Scientist: The target is a phosphoesterase from Spirochaetia: MLPTLILASDIHGSAFALHLLVGRAKQYQAEKILIAGDLCPPDSPEFRTLLTQEAETLLVRGNCDGSYEFSNAKIHLPPLVQRLQWGERTLVMTHGDRFPSPYGLDMKTGDIFISGHTHTPHLARQEDGIITINPGSTTFPRTPLGPTYALLFEEGISIRSLDDDRPLPSMQYYFM

The starting minibinder is: MKRYEYAELFGRNSMAQVINNDPKSKRMREMARHHAEQIVGFFKRMGLEDTEDFRENLKLIEELEKEIERRVRE

All structures and outcomes here are computed predictions, not measurements.

What do the binder mutations E8I, F10Y and I19L do together?

Colleague: All sit in helix 1, where F10 rests against target A15, F16, H19 and E46, while E8 and I19 have no steady partner. The design ranks far higher and becomes the parent sequence. Y10 keeps those contacts and adds target L50, while I8 and L19 stay off the target. Binder A7 now meets target F16, though binder M31 leaves target H12 and binder Q38 loses its hydrogen bond to the target T138 backbone. Tyrosine's longer reach may help, but the credit is shared.

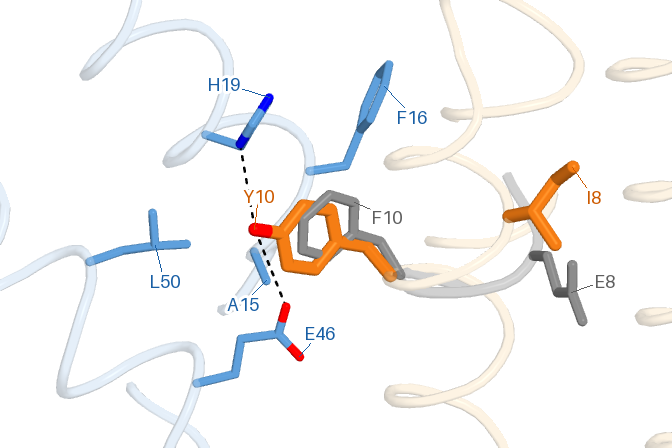
F10Y and E8I, with old side chains gray, new ones orange, and target A15, F16, H19, E46 and L50 blue. The close-ups each come from a single predicted structure, whose polar contacts are dashed; the text goes by what most predictions agree on, which may be fewer bonds.

Scientist: What about Q17R with F42N?

Colleague: Binder Q17 grazes target D43 and S44, and F42, in helix 2, lies against target F16 and D163. This ranks far lower than the parent sequence, with no reliable placement on the target. Small, polar asparagine probably cannot replace the ring's packing, though arginine may also contribute.

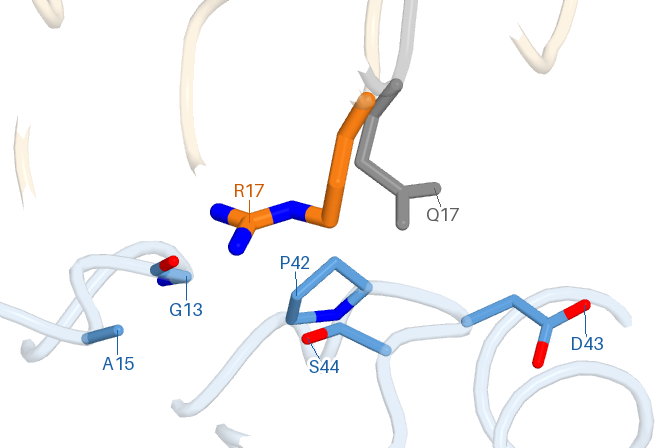
Q17R overlaid on the parent's pose, near target P42, D43 and S44.

Scientist: And H34Q, Q38M and I39V?

Colleague: Along helix 2, H34 touches target F140, I39 touches target F16, and Q38 hydrogen-bonds to target S14 while contacting F16 and T139. The mutations are predicted to destabilize the complex greatly, leaving its geometry uncertain. Methionine lacks glutamine's hydrogen-bonding amide, which is one possible cause.

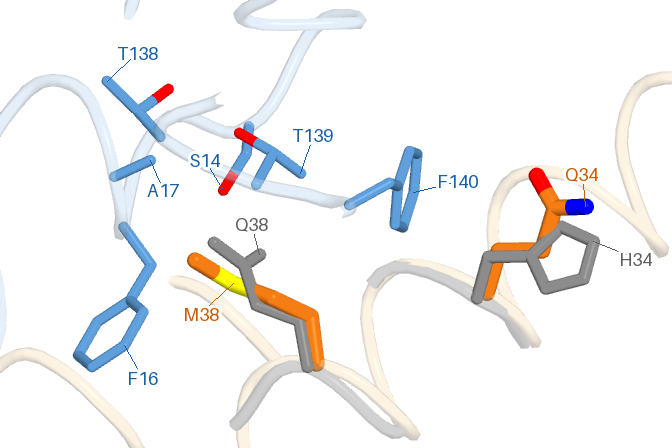
Q38M and H34Q with target S14, F16, T139 and F140.

Scientist: How do Q17F, H34N and Q38N fare?

Colleague: The old residues lie by target D43 and S44, by F140, and by S14, F16 and T139, respectively. The design ranks far lower and has no dependable pose. Asparagine keeps the amide at binder position 38 but may be too short to reach target S14.

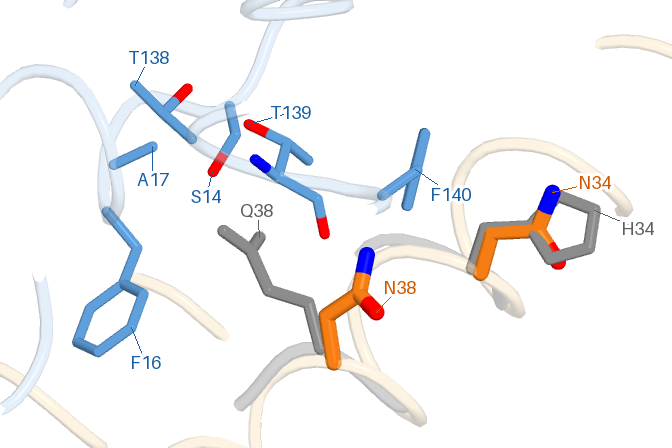
Q38N and H34N overlaid on the parent's pose, with target S14, F16 and F140.

Scientist: Suppose the mutations are Y6E, Q38L and F42W.

Colleague: Y6, in helix 1, leans on target H19, while binder Q38 bonds to target S14 and binder F42 covers target F16 and D163. A large destabilization is predicted, and the new contacts are uncertain. A lost ring, a lost hydrogen bond or tryptophan's bulk could each be responsible.

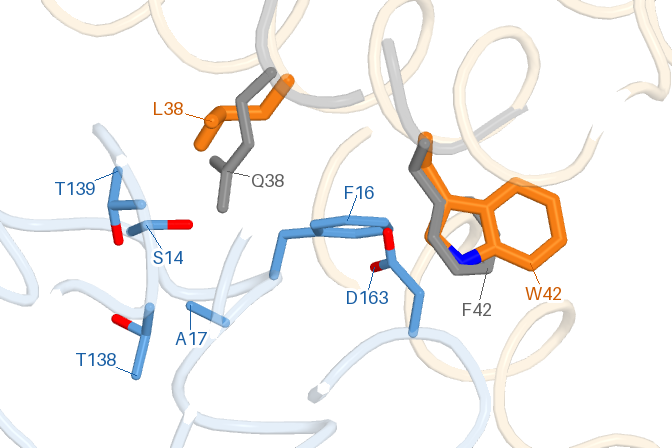
Q38L and F42W with target S14, F16, T139 and D163.

Scientist: What does Q17F do alone?

Colleague: Binder Q17 only brushes the target loop at D43 and S44. The design ranks far lower. F17 skims target D43 and binder R3 gains target L20, but binder Y10, N13 and M46 lose interactions with target L50, E46 and D164, respectively. A bulky ring beside this polar loop may shift the binder.

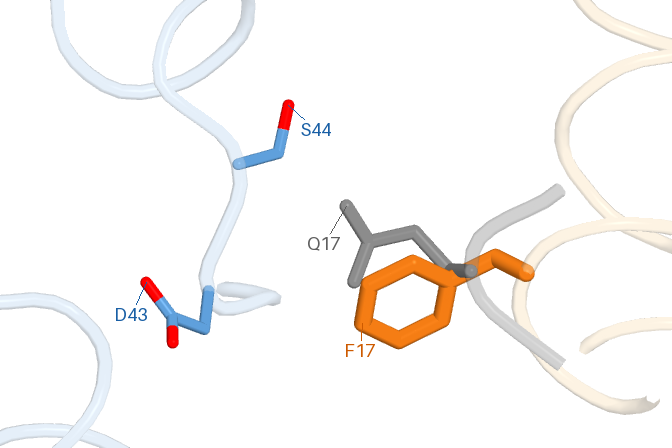
Q17F beside target D43 and S44.

Scientist: And N13F with H35Q?

Colleague: N13, in helix 1, hydrogen-bonds to target E46. H35, in helix 2, bonds to the target H12 backbone and sits against G13 and S14. This pair ranks far lower, with no trustworthy pose. Phenylalanine cannot keep asparagine's bond, and glutamine may fit the loop less well than a ring.

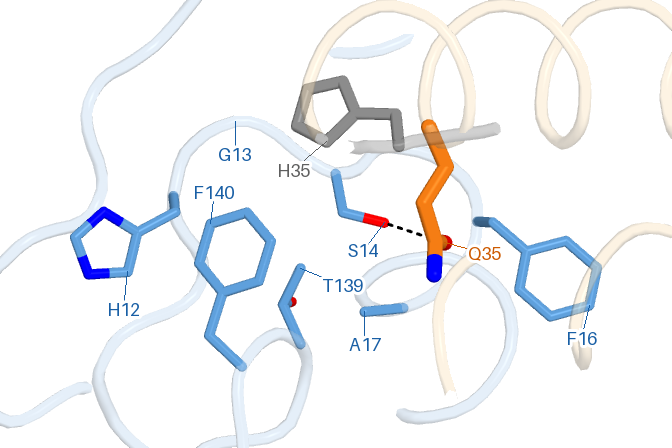
H35Q with target H12, G13 and S14.

Scientist: What happens with L9F, H35L and F42Y?

Colleague: L9, in helix 1, has no steady target contact. Binder H35 meets the target's H12 loop, and binder F42 meets target F16 and D163. The set is predicted to destabilize the complex severely, and the binder cannot be placed with confidence. Leucine's inability to keep the bond to target H12 may be part of it.

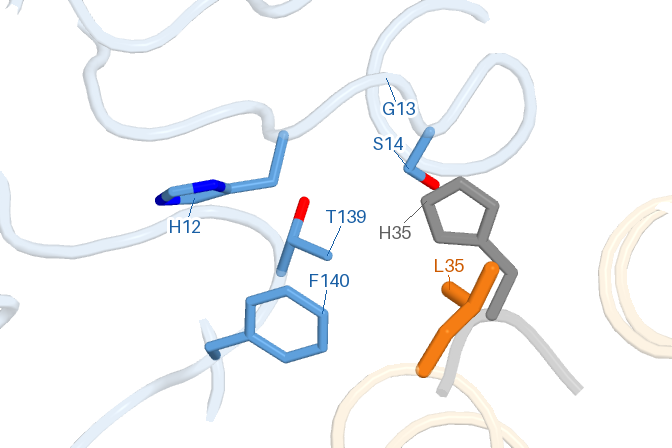
H35L with target H12, G13, S14 and F140.

Scientist: How about L9S and R45L?

Colleague: Binder L9 is off the interface, whereas R45, in helix 2, lies against target P147 and forms a salt bridge with D163. The design ranks far lower, without a settled pose. Losing the charge pair is a plausible cause, though serine could also weaken helix 1.

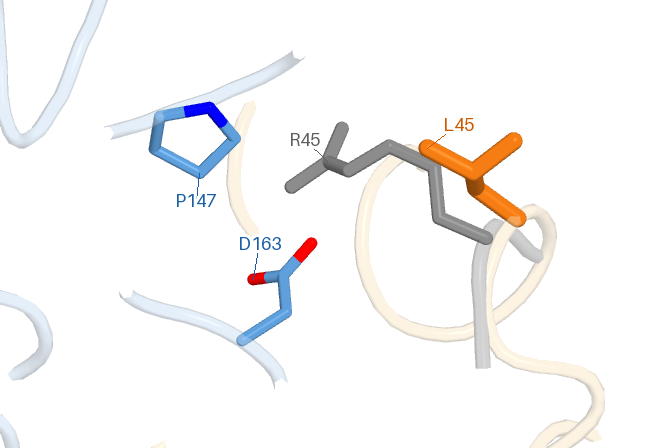
R45L overlaid on the parent's pose, with target P147 and D163.

Scientist: What of Y10F, H34Q and Q38K?

Colleague: Binder Y10 spans target A15, F16, H19, E46 and L50, while binder H34 touches target F140 and binder Q38 bonds to target S14. The ranking falls far below the parent sequence, and no reliable arrangement emerges. Lysine may bring a charge into a partly buried site, but its effect is not isolated.

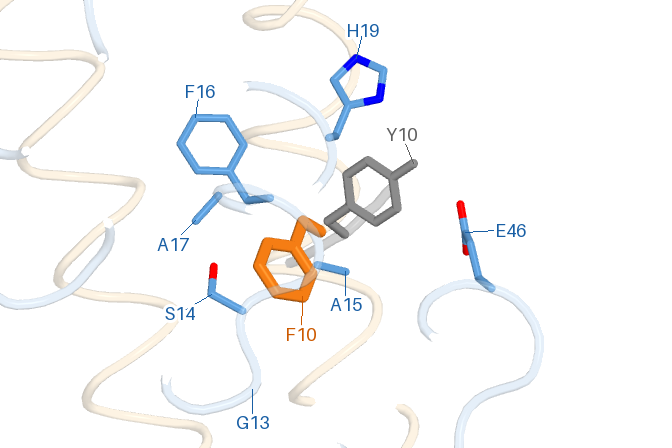
Y10F overlaid on the parent's pose, with target A15, F16, H19 and E46.

Scientist: And R3K by itself?

Colleague: R3, early in helix 1, makes no lasting target contact. The design ranks higher and becomes the parent sequence. K3 makes none either, so the contacts do not explain the gain.

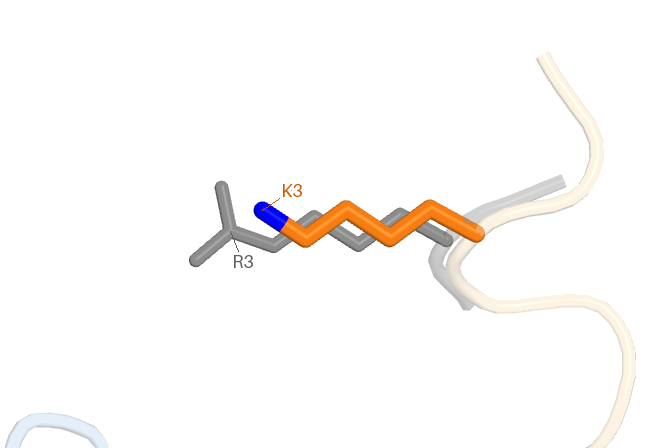
R3K, with no target residue close enough to be drawn.

Scientist: What does the same exchange do as R45K?

Colleague: Binder R45 pairs with target D163 and rests on P147. Lysine is predicted to destabilize the complex greatly, and the pose becomes uncertain. Positive charge alone seems insufficient, so arginine's reach and flat, hydrogen-bonding tip probably matter.

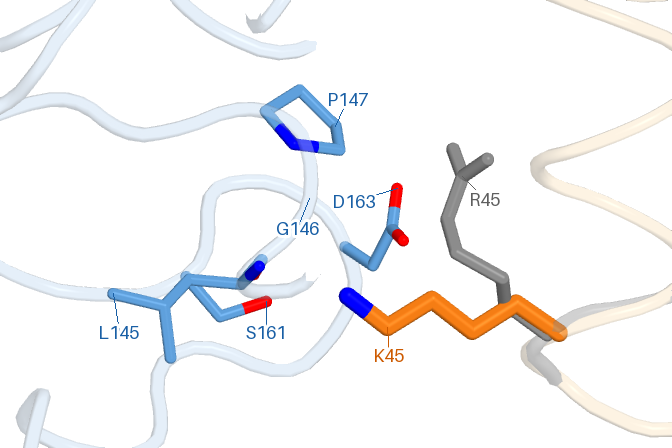
R45K overlaid on the parent's pose, with target P147 and D163.

Scientist: What about H35L alone?

Colleague: Binder H35 bonds to the target H12 backbone and contacts G13 and S14. This design ranks lower. L35 touches target S14 and F140 but lacks that bond, and binder Q17 loses a hydrogen bond to the target D43 backbone. The exposed backbone around target H12 seems to prefer a polar partner.

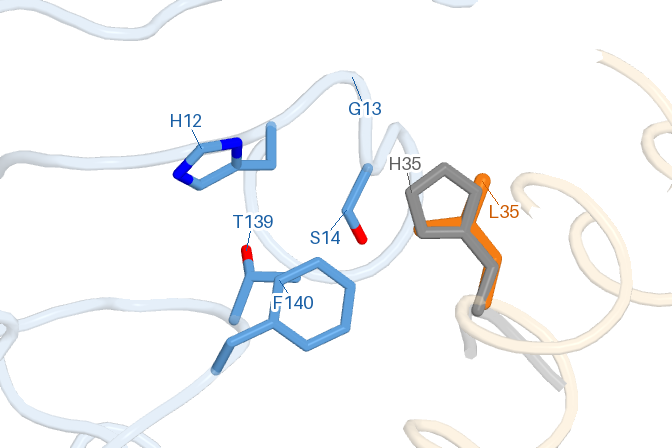
H35L beside target H12, G13, S14 and F140.

Scientist: And Y6N with H35Y?

Colleague: In this parent sequence, Y6 lies across target F16, H19 and L20, and binder H35 holds the same loop. The pair is predicted to stabilize the complex, and both are carried forward. N6 keeps only target H19, while Y35 hydrogen-bonds to the backbones of target H12 and G13 and still contacts G13 and S14.

Elsewhere, binder Y4 gains target L20 and a bond to the D163 backbone, and binder A7 gains target H19. Binder Y10 and I39 leave target F16, and binder Q38 leaves target T139. A ring with a polar tip probably suits the loop, although the smaller N6 may also let helix 1 settle differently.

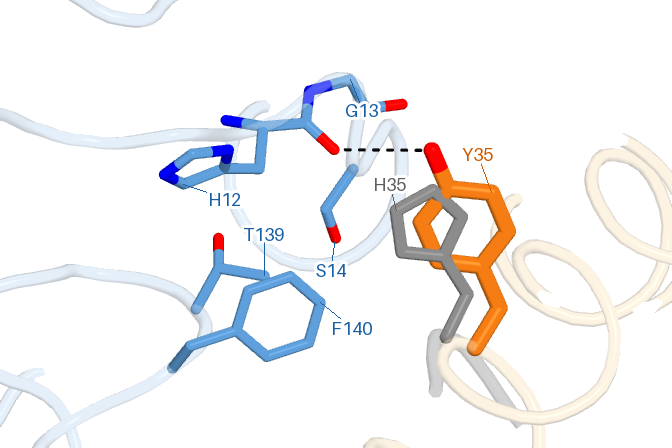
H35Y with target H12, G13, S14 and F140.

Scientist: How does Q17I compare?

Colleague: Binder Q17 now hydrogen-bonds to target S44. The design ranks about level, so the parent sequence stays. I17 only grazes target S44, and binder Y4 loses its bond to target D163. Neither bond appears essential, and isoleucine may fit where the larger phenylalanine does not.

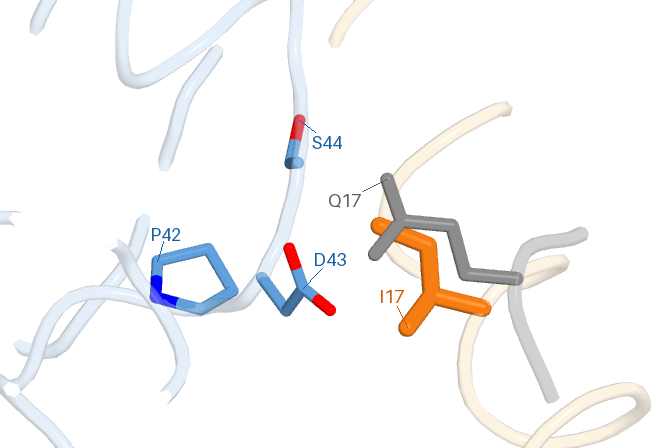
Q17I near target P42, D43 and S44.

Scientist: And Y10Q?

Colleague: Binder Y10 rests against target A15, H19, E46 and L50. The design ranks far lower. Q10 retains only target A15 and E46, and binder N13 loses its bond and packing with target E46. Flexible glutamine probably cannot cover this helical surface as a broad ring does.

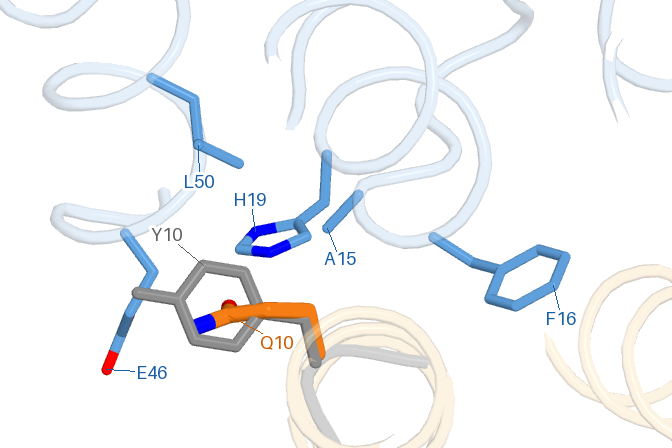
Y10Q with target A15, H19, E46 and L50.

Scientist: Which design ranks highest overall?

Colleague: The one carrying R3K, Y6N, E8I, F10Y, I19L and H35Y. It ranks far higher than the start, and its interface is confidently predicted.

Its sequence is: MKKYENAILYGRNSMAQVLNNDPKSKRMREMARHYAEQIVGFFKRMGLEDTEDFRENLKLIEELEKEIERRVRE

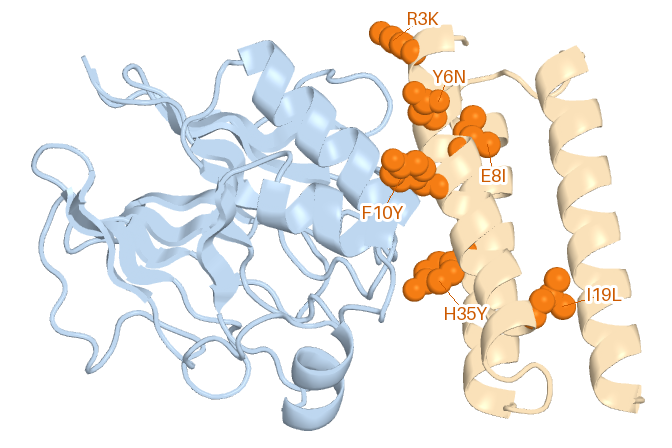
The whole final complex, with the target pale blue, the binder pale orange and side chains that differ from the start as orange spheres.

Scientist: So what does this target want from a binder?

Colleague: The predictions favor enclosing target F16 from both helices, here with binder A7, I8, Q38 and F42. On helix 1, they favor an aromatic ring at position 10, reaching target H19 and L50, with binder N13 bonding to target E46. On helix 2, they favor a hydrogen-bonding ring at 35 for the target's H12 loop, and arginine at 45 for target D163. Binder N13, H34, Q38 and F42 look worth keeping, though they change only alongside other mutations.

The predictions argue against glutamine at binder position 10, phenylalanine at 17, leucine at 35 and even the conservative lysine at 45.